Antibody Fv designs against a Pedobacter DUF1579 domain-containing protein

A loop tryptophan is the landmark of this site, followed closely in sequence by two isoleucines and an acidic pair. The target is a DUF1579 domain-containing protein from Pedobacter sp., possibly just one domain of it, and the binder is an antibody Fv. All structures and binding outcomes here come from computation, not experiment.

Target sequence: MEAEVTMLFDGRFLKYDYQSSLNGKLFQGQMIWAYDLGNEKCQCSWVDTFHMGTGILHSEGQATANGFVVTGSYGWIGIDEPWGWRTELEINGDNQFTVTAYNISPQGEEAKATETIYLRKS

Starting Fv: VH: EVQLVESGGGVVQPGGSLRLSCVASGFTFRKSGMNWVRQAPGKGLEWVAFVGKSGRDKYYAESVRGRFTISRDDSKNTVFLQMDSLRPEDTAIYYCAKLVARFGDFGPIDVFEHWGQGTLVTVSS VL: QSALTQPASVSGSPGQSITISCTGTSSDLEDVWGLSWYRQHPGEAPKAIIFDFSKRPSGISNRFSGSKFGNTASLTISGLQAEDEADYYCAARLDEVVWLFGGGTKVTVL

Predicted structure:
């Protein structure tokens, strides 16, 4: 997987773009990260072509010692109740961060969905 | 216990109309999308139609599009299939079916876990 | 035009293992999010036995297993028993709402 981190509008937001493949099919996504000073919350808005949904997954939460933990919910056509999605971002140093995501059932059961280590290119 | 009970099947002539009903219980019906799946005698399964929980999102197999209309009445926990301009190839057992989301390797996966007993529609002269 | 192709029939003796294939046209299985298998005894509604290629719903015997290689999914029934005699269907979701069923395989226990 290749990813690019870009500061937006004089560093007001962080944009994270990525490309990857699964089973030979290319997919791509984009996250915009922010800290909302007025509401004292970390925020992430995410779009991705891997999933069949067309929505923006919005997550909110708190900073941690080394990053962020944010949670949102999502659905698809035919879903009974929304499923939860928790994203944990951990800065591992100047050249590396780790993004770990969990699916959360409506009953509260969790399963790790992804764990991706991103390395600075060049 | 989830239960789905179809009714309204019968014998009709080609070009006729019939309305199927499926009464649901054992889950929060207004929060669930519903499907119709049919099976011609001695043949395999064919997905027919889906209606979303709002009642506005309706989808049909190409073989029935323009002739069948799916709808729902949440006050009666019932999904309907209005079948117009019926053809002999529409002869089948019609099942009402509900998807359930389960954990797959890369996220939730829908599975047809709940089925009714089916109702037989016969289109013949 | 998408299709899931299954053999019309498969047979085996009690205690043997049998495998039922489900092959997509073009690259249908490479584009789908999960594939499920359904068993249907005569006169009954279908019952889910495998989802997401290889996972078993609660209450399904571990004699049923599933796998995928390329554009082909497989259902294996080990320790074949008389109660396994039924029709078996694979099914895949083609998009958010559209489902495609295989033609079905009749399993006979000799």

Residues are numbered sequentially along each chain, not by an antibody scheme. In the starting model, heavy CDR-H3 lies against target Tyr74, Trp76 and Trp83, heavy Ser32 and Lys98 engage target Asp80, and both chains meet target Ile77. Each design is made from the current lead, initially the starting Fv, and compared with it.

Light Arg93Tyr + light Leu94Arg + light Asp95Tyr leaves predicted binding about the same, and the starting Fv remains the lead. Light Arg93 only grazes target Met52 and Trp76, and its replacement finds no lasting contact. The other two CDR-L3 positions are off the interface before and after, which may explain their tolerance of such different chemistry.

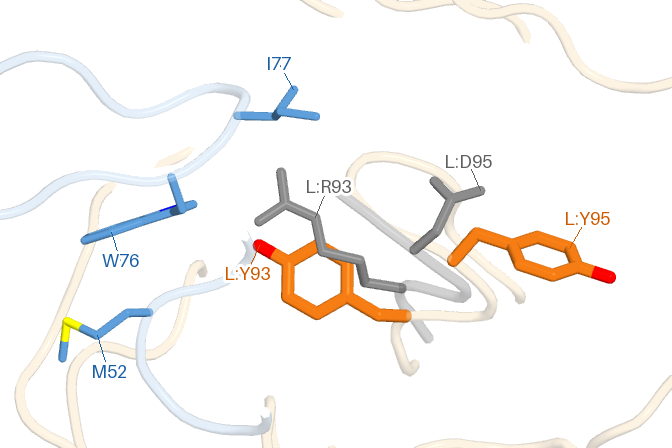
Light Arg93Tyr and Asp95Tyr near target Met52, Trp76 and Ile77, with old side chains in gray, new ones in orange and target residues in blue. The close-ups each come from a single predicted structure, whose polar contacts are dashed; the text goes by what most predictions agree on, which may be fewer bonds.

Heavy Lys31Arg + heavy Phe103Asn + light Arg93Leu underperforms in silico and is set aside. In the lead, heavy Phe103 of CDR-H3 rests on target Trp83, Asn103, Ser105, Glu109, Glu110 and Ala111, while the other two residues are peripheral. The variant cannot be placed reliably on the target. A small amide would cover that strand surface poorly, making heavy Phe103Asn the likeliest cause, though it is not isolated.

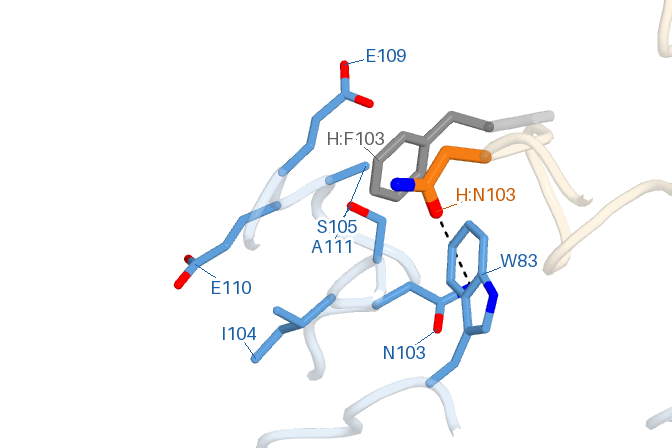
Heavy Phe103Asn with target Trp83, Asn103, Ser105, Glu109, Glu110 and Ala111.

Heavy Pro108Phe + heavy Asp110Asn + light Arg93Lys brings a large predicted loss and is dropped. Heavy Pro108 nestles among target Tyr74, Trp76 and Trp83, and heavy Asp110 lies against target Trp76 and hydrogen-bonds to it. No dependable binding mode emerges for the variant. A phenyl ring may be too big for the proline's place, although the other changes could contribute.

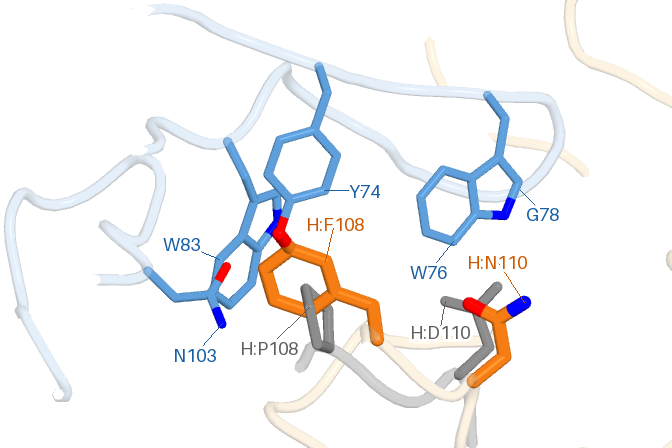
Heavy Pro108Phe and Asp110Asn beside target Tyr74, Trp76 and Trp83.

Heavy Phe106Tyr + light Asp31Pro + light Asp95Gly is expected to make little difference, so the lead stays. The tyrosine covers target Leu22 and Phe50 as the phenylalanine does. In CDR-L1, light Pro31 reaches target Leu22 and Asn23, where the aspartate has no stable contact, but the design shows no net benefit. Light position 95 stays clear of the target.

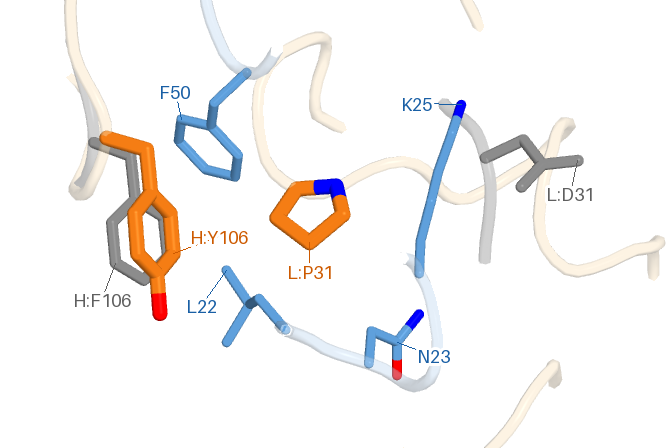
Heavy Phe106Tyr and light Asp31Pro near target Leu22, Asn23 and Phe50.

Heavy Gly107Asn outperforms the starting Fv in silico and becomes the current lead. The glycine brushes target Asn103, and the asparagine adds only light contact with target Phe50 and His51. More happens around it: the backbone of heavy Phe106 hydrogen-bonds to target Asn103, heavy Pro108 settles against the same residue, and light Arg93 bonds to the backbone of target Ile77. Replacing a flexible glycine may help CDR-H3 adopt a better-fitting shape.

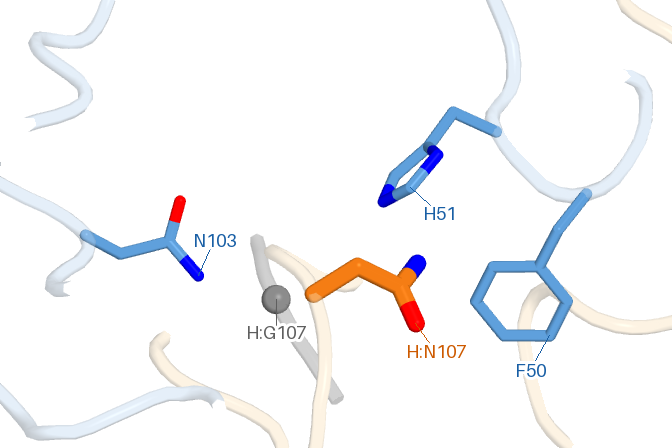
Heavy Gly107Asn with target Phe50, His51 and Asn103.

Heavy Tyr59Ser + heavy Pro108Arg + light Asp28Asn is predicted to destabilize the complex severely and is not kept. In the lead, heavy Tyr59 only skims target Ile77 and light Asp28 is off the interface, whereas heavy Pro108 is set against the target's aromatic cluster and Asn103. The variant's placement is uncertain, but a long, charged arginine plausibly fits that cluster badly.

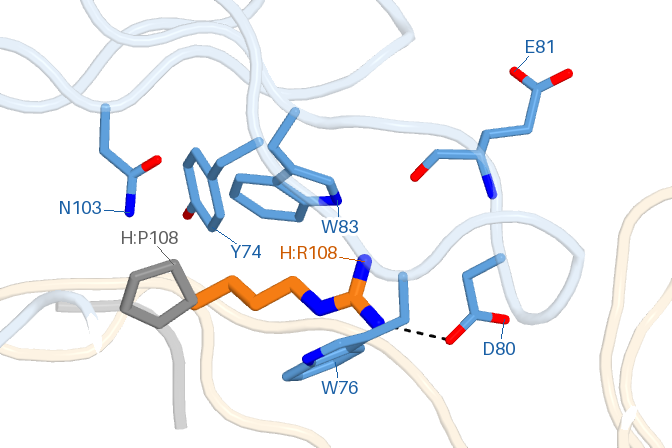
Heavy Pro108Arg near target Tyr74, Trp76, Trp83 and Asn103.

With heavy Leu99Lys, predicted binding is essentially unchanged, and the lead stands. The leucine, near the base of CDR-H3, has no regular target contact. The lysine comes just within reach of target Asp80 but forms no salt bridge, and the bond from light Arg93 to target Ile77 disappears. An opposite charge nearby is apparently not enough.

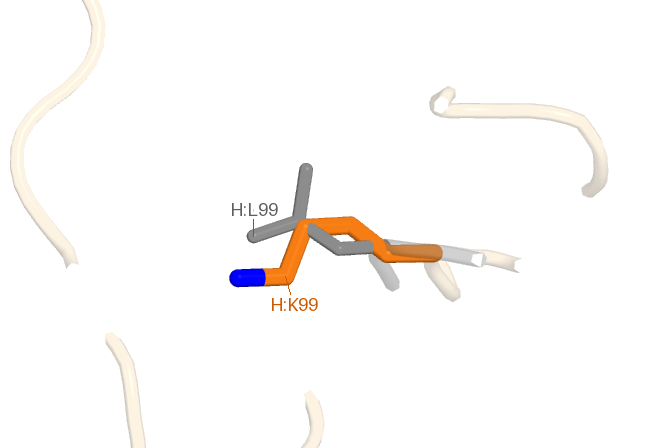
Heavy Leu99Lys, with no target residue close enough to be drawn.

Heavy Asn107Met performs about as well as the lead in silico and does not replace it. Methionine lies more fully against target Phe50, His51 and Met52, while the light Arg93 bond is again lost. That two such different residues do equally well suggests the earlier gain owes more to replacing glycine than to the amide itself.

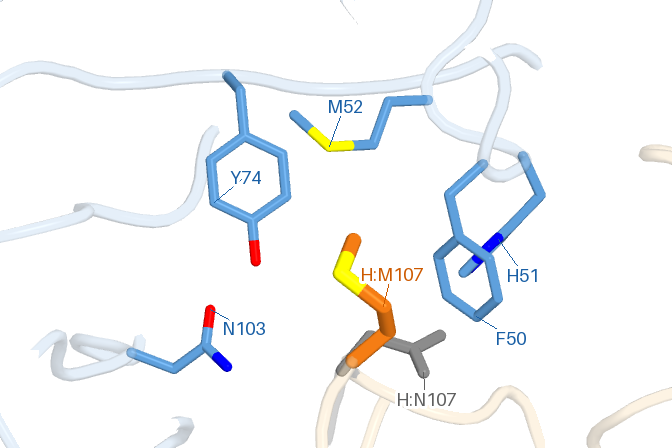
Heavy Asn107Met against target Phe50, His51 and Met52.

Heavy Gly33Arg + light Asp28Arg + light Phe53Leu is expected to hurt and is discarded. The CDR-H1 glycine sits just off target Gly78 and Asp80. Arginine there presses on target Ile77, Gly78 and Ile79 and hydrogen-bonds to both isoleucine backbones. However, heavy Phe50 loses target Gly78, light Val32 loses target Phe50, and the light Arg93 bond goes. Neither new light residue holds the target. The bulky heavy Arg33 may win its contacts by displacing better ones.

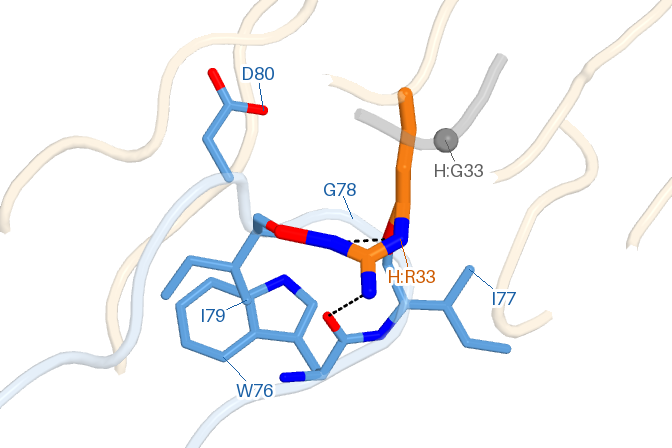
Heavy Gly33Arg beside target Ile77, Gly78 and Ile79.

For heavy Phe103Gly + light Trp33Phe + light Glu96Pro, predicted binding is much weaker, and the lead is retained. Glycine removes the ring covering target Trp83 and the neighboring strand residues, and proline replaces a glutamate that leans on target Ile77. Light Trp33 has no persistent contact in this lead. With no trustworthy model of the variant the cause is open, but both designs lacking heavy Phe103 do worse.

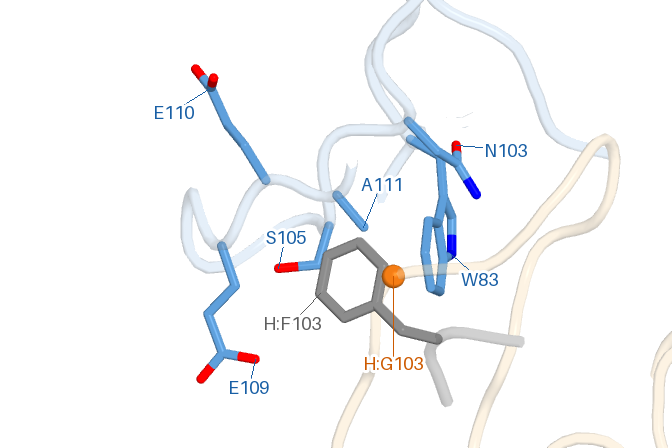
Heavy Phe103Gly with target Trp83, Asn103, Ser105, Glu109, Glu110 and Ala111.

Heavy Phe106Leu + heavy Pro108Tyr + heavy Asp110Asn underperforms by a wide margin in silico and is not carried forward. It alters the ring on target Leu22 and Phe50, the proline in the aromatic cluster and the partner of target Trp76 all at once, and no convincing complex results. Phenylalanine, arginine and tyrosine at heavy position 108 have each accompanied a large loss, suggesting limited room, though both aromatic versions also carry heavy Asp110Asn.

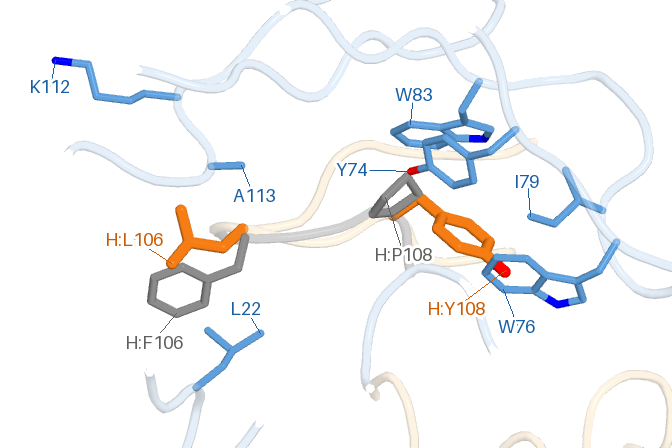
Heavy Pro108Tyr and Phe106Leu near target Leu22, Tyr74, Trp76 and Trp83.

Heavy Gly52Ala gives neither a predicted gain nor a loss, leaving the lead in place. The added CDR-H2 methyl reaches target Ile77, which the glycine does not. Light Glu30 gains a salt bridge to target Lys25, light Asp31 a hydrogen bond to target Asn23, and light Val32 contact with target His51, while the light Arg93 bond is lost. These additions do not explain the flat result.

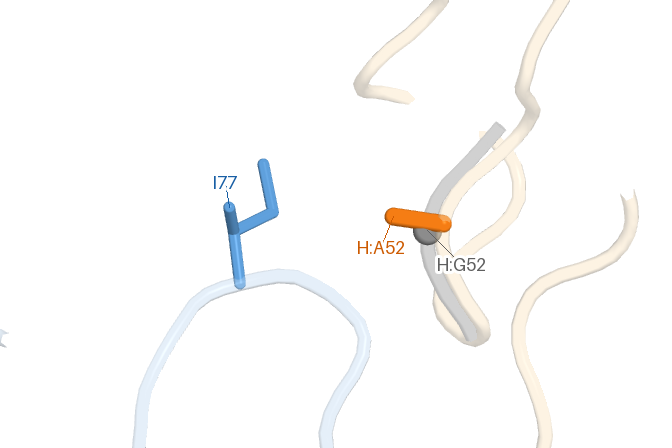
Heavy Gly52Ala next to target Ile77.

Heavy Phe50Asn + heavy Lys53Ala + light Val97Ile produces a predicted loss and is dropped. In CDR-H2, heavy Phe50 covers target Ile77 and Gly78, and heavy Lys53 hydrogen-bonds to the backbone of target Asp80. Both shorter replacements fall out of contact, and light Val32 leaves target Phe50. Light Ile97 still meets target Ile77 as the valine does, so the heavy changes are the more probable cause.

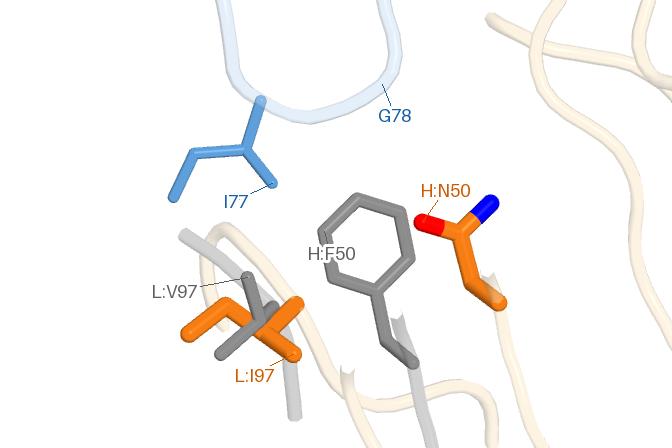
Heavy Phe50Asn and light Val97Ile around target Ile77 and Gly78.

Heavy Phe106Tyr, now on its own, matches the lead in silico and is not adopted. The residue keeps its contact with target Leu22 and Phe50 and its backbone bond to target Asn103. Heavy Asn107 moves onto target Phe50 and the light Arg93 bond lapses. Either aromatic ring seems to serve here, with no evident use for the hydroxyl.

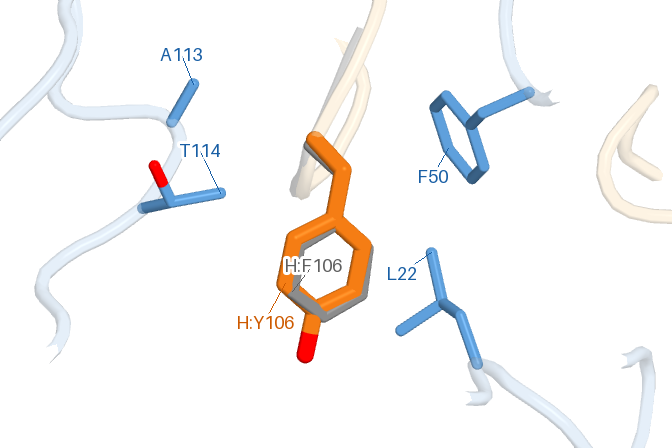
Heavy Phe106Tyr with target Leu22, Phe50, Ala113 and Thr114.

Heavy Gly33Lys + heavy Tyr59Phe + light Phe53Tyr is expected to hurt considerably, so the lead holds. Heavy Lys33 hydrogen-bonds to target Gly78 and, through its own backbone, to target Asp80. Heavy Phe59 and light Glu96 engage target Ile77, while light Tyr53 gives up a faint contact with target Asn23. Meanwhile, heavy Ser32 loses its bond to target Asp80, heavy Phe50 leaves target Ile77, and heavy Pro108 leaves target Asn103. A long side chain at heavy position 33 again seems to disturb the fit, though both such designs also change light Phe53.

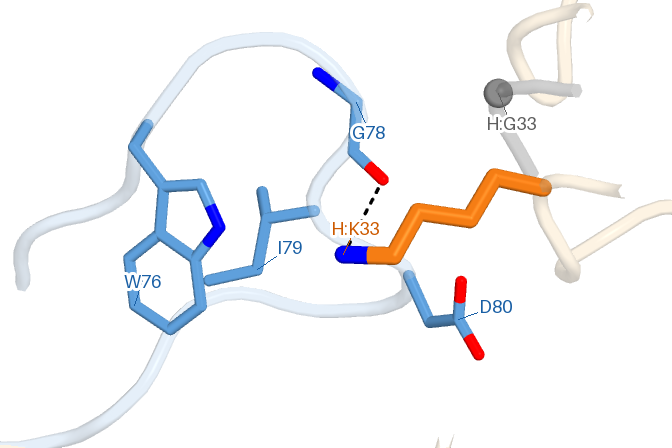
Heavy Gly33Lys beside target Gly78, Ile79 and Asp80.

Heavy Pro108Ala + heavy Asp110Pro + light Glu30Asp is predicted to stabilize the complex and becomes the current lead. Heavy Ala108 stays against target Tyr74 and Trp83, and its backbone now hydrogen-bonds to target Tyr74 and Trp76, perhaps helped by the NH that proline lacks. Heavy Pro110 gives up the aspartate's hydrogen bond but lays a nonpolar ring on target Trp76 and Ile79. Light Asp30 remains peripheral. Heavy Lys31 gains a salt bridge to target Glu81, and heavy Gly33 pairs backbone to backbone with target Gly78, while heavy Ala101 leaves target Trp76 and heavy Phe106 and light Val32 leave target Phe50. The target loop appears better seated, but no single change can take the credit.

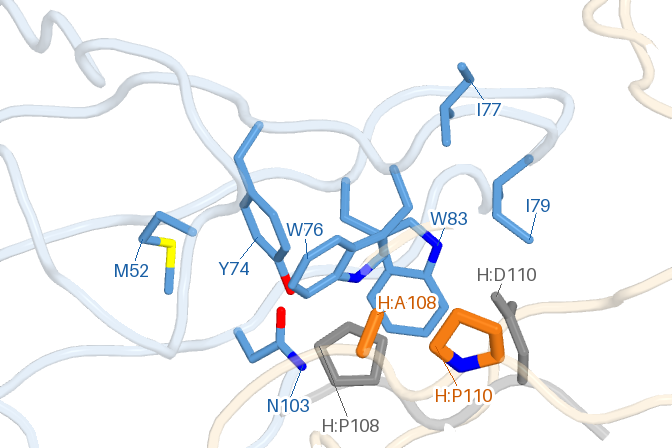
Heavy Pro108Ala and Asp110Pro with target Tyr74, Trp76, Ile79 and Trp83.

This is the best design overall, combining heavy Gly107Asn + heavy Pro108Ala + heavy Asp110Pro + light Glu30Asp. Its predicted binding is far stronger than that of the starting Fv, and the modelled interface is moderately confident.

Final Fv: VH: EVQLVESGGGVVQPGGSLRLSCVASGFTFRKSGMNWVRQAPGKGLEWVAFVGKSGRDKYYAESVRGRFTISRDDSKNTVFLQMDSLRPEDTAIYYCAKLVARFGDFNAIPVFEHWGQGTLVTVSS VL: QSALTQPASVSGSPGQSITISCTGTSSDLDDVWGLSWYRQHPGEAPKAIIFDFSKRPSGISNRFSGSKFGNTASLTISGLQAEDEADYYCAARLDEVVWLFGGGTKVTVL

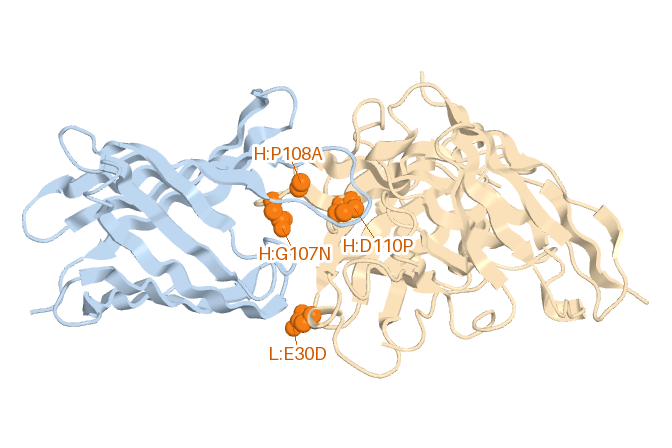
The whole final complex, with the target in pale blue, the Fv in pale orange and the side chains that differ from the start as orange spheres.

Against this target, the predictions favor compact residues at the aromatic cluster and broad rings beside it. Heavy Ala108 and Pro110 together suit target Tyr74, Trp76, Ile79 and Trp83, and heavy position 107 does better as asparagine or methionine than as glycine. Heavy Phe103 is best kept over target Trp83 and the adjoining strands, phenylalanine or tyrosine at heavy 106 over target Leu22, and heavy Phe50 over target Ile77 and Gly78. At the acidic end of the target loop, the favored design pairs heavy Ser32 and Lys98 with target Asp80 and heavy Lys31 with target Glu81, while heavy Gly33 lets the backbones meet.

The predictions argue against bulky residues at heavy 108, long basic ones at heavy 33, and small replacements for heavy Phe50 or Phe103, although all of these appear only alongside other changes. Extra contacts at the rim bring little predicted benefit, and the favored designs appear to be those that seat CDR-H3 closely while preserving the hold on the target's Trp76 to Glu81 loop.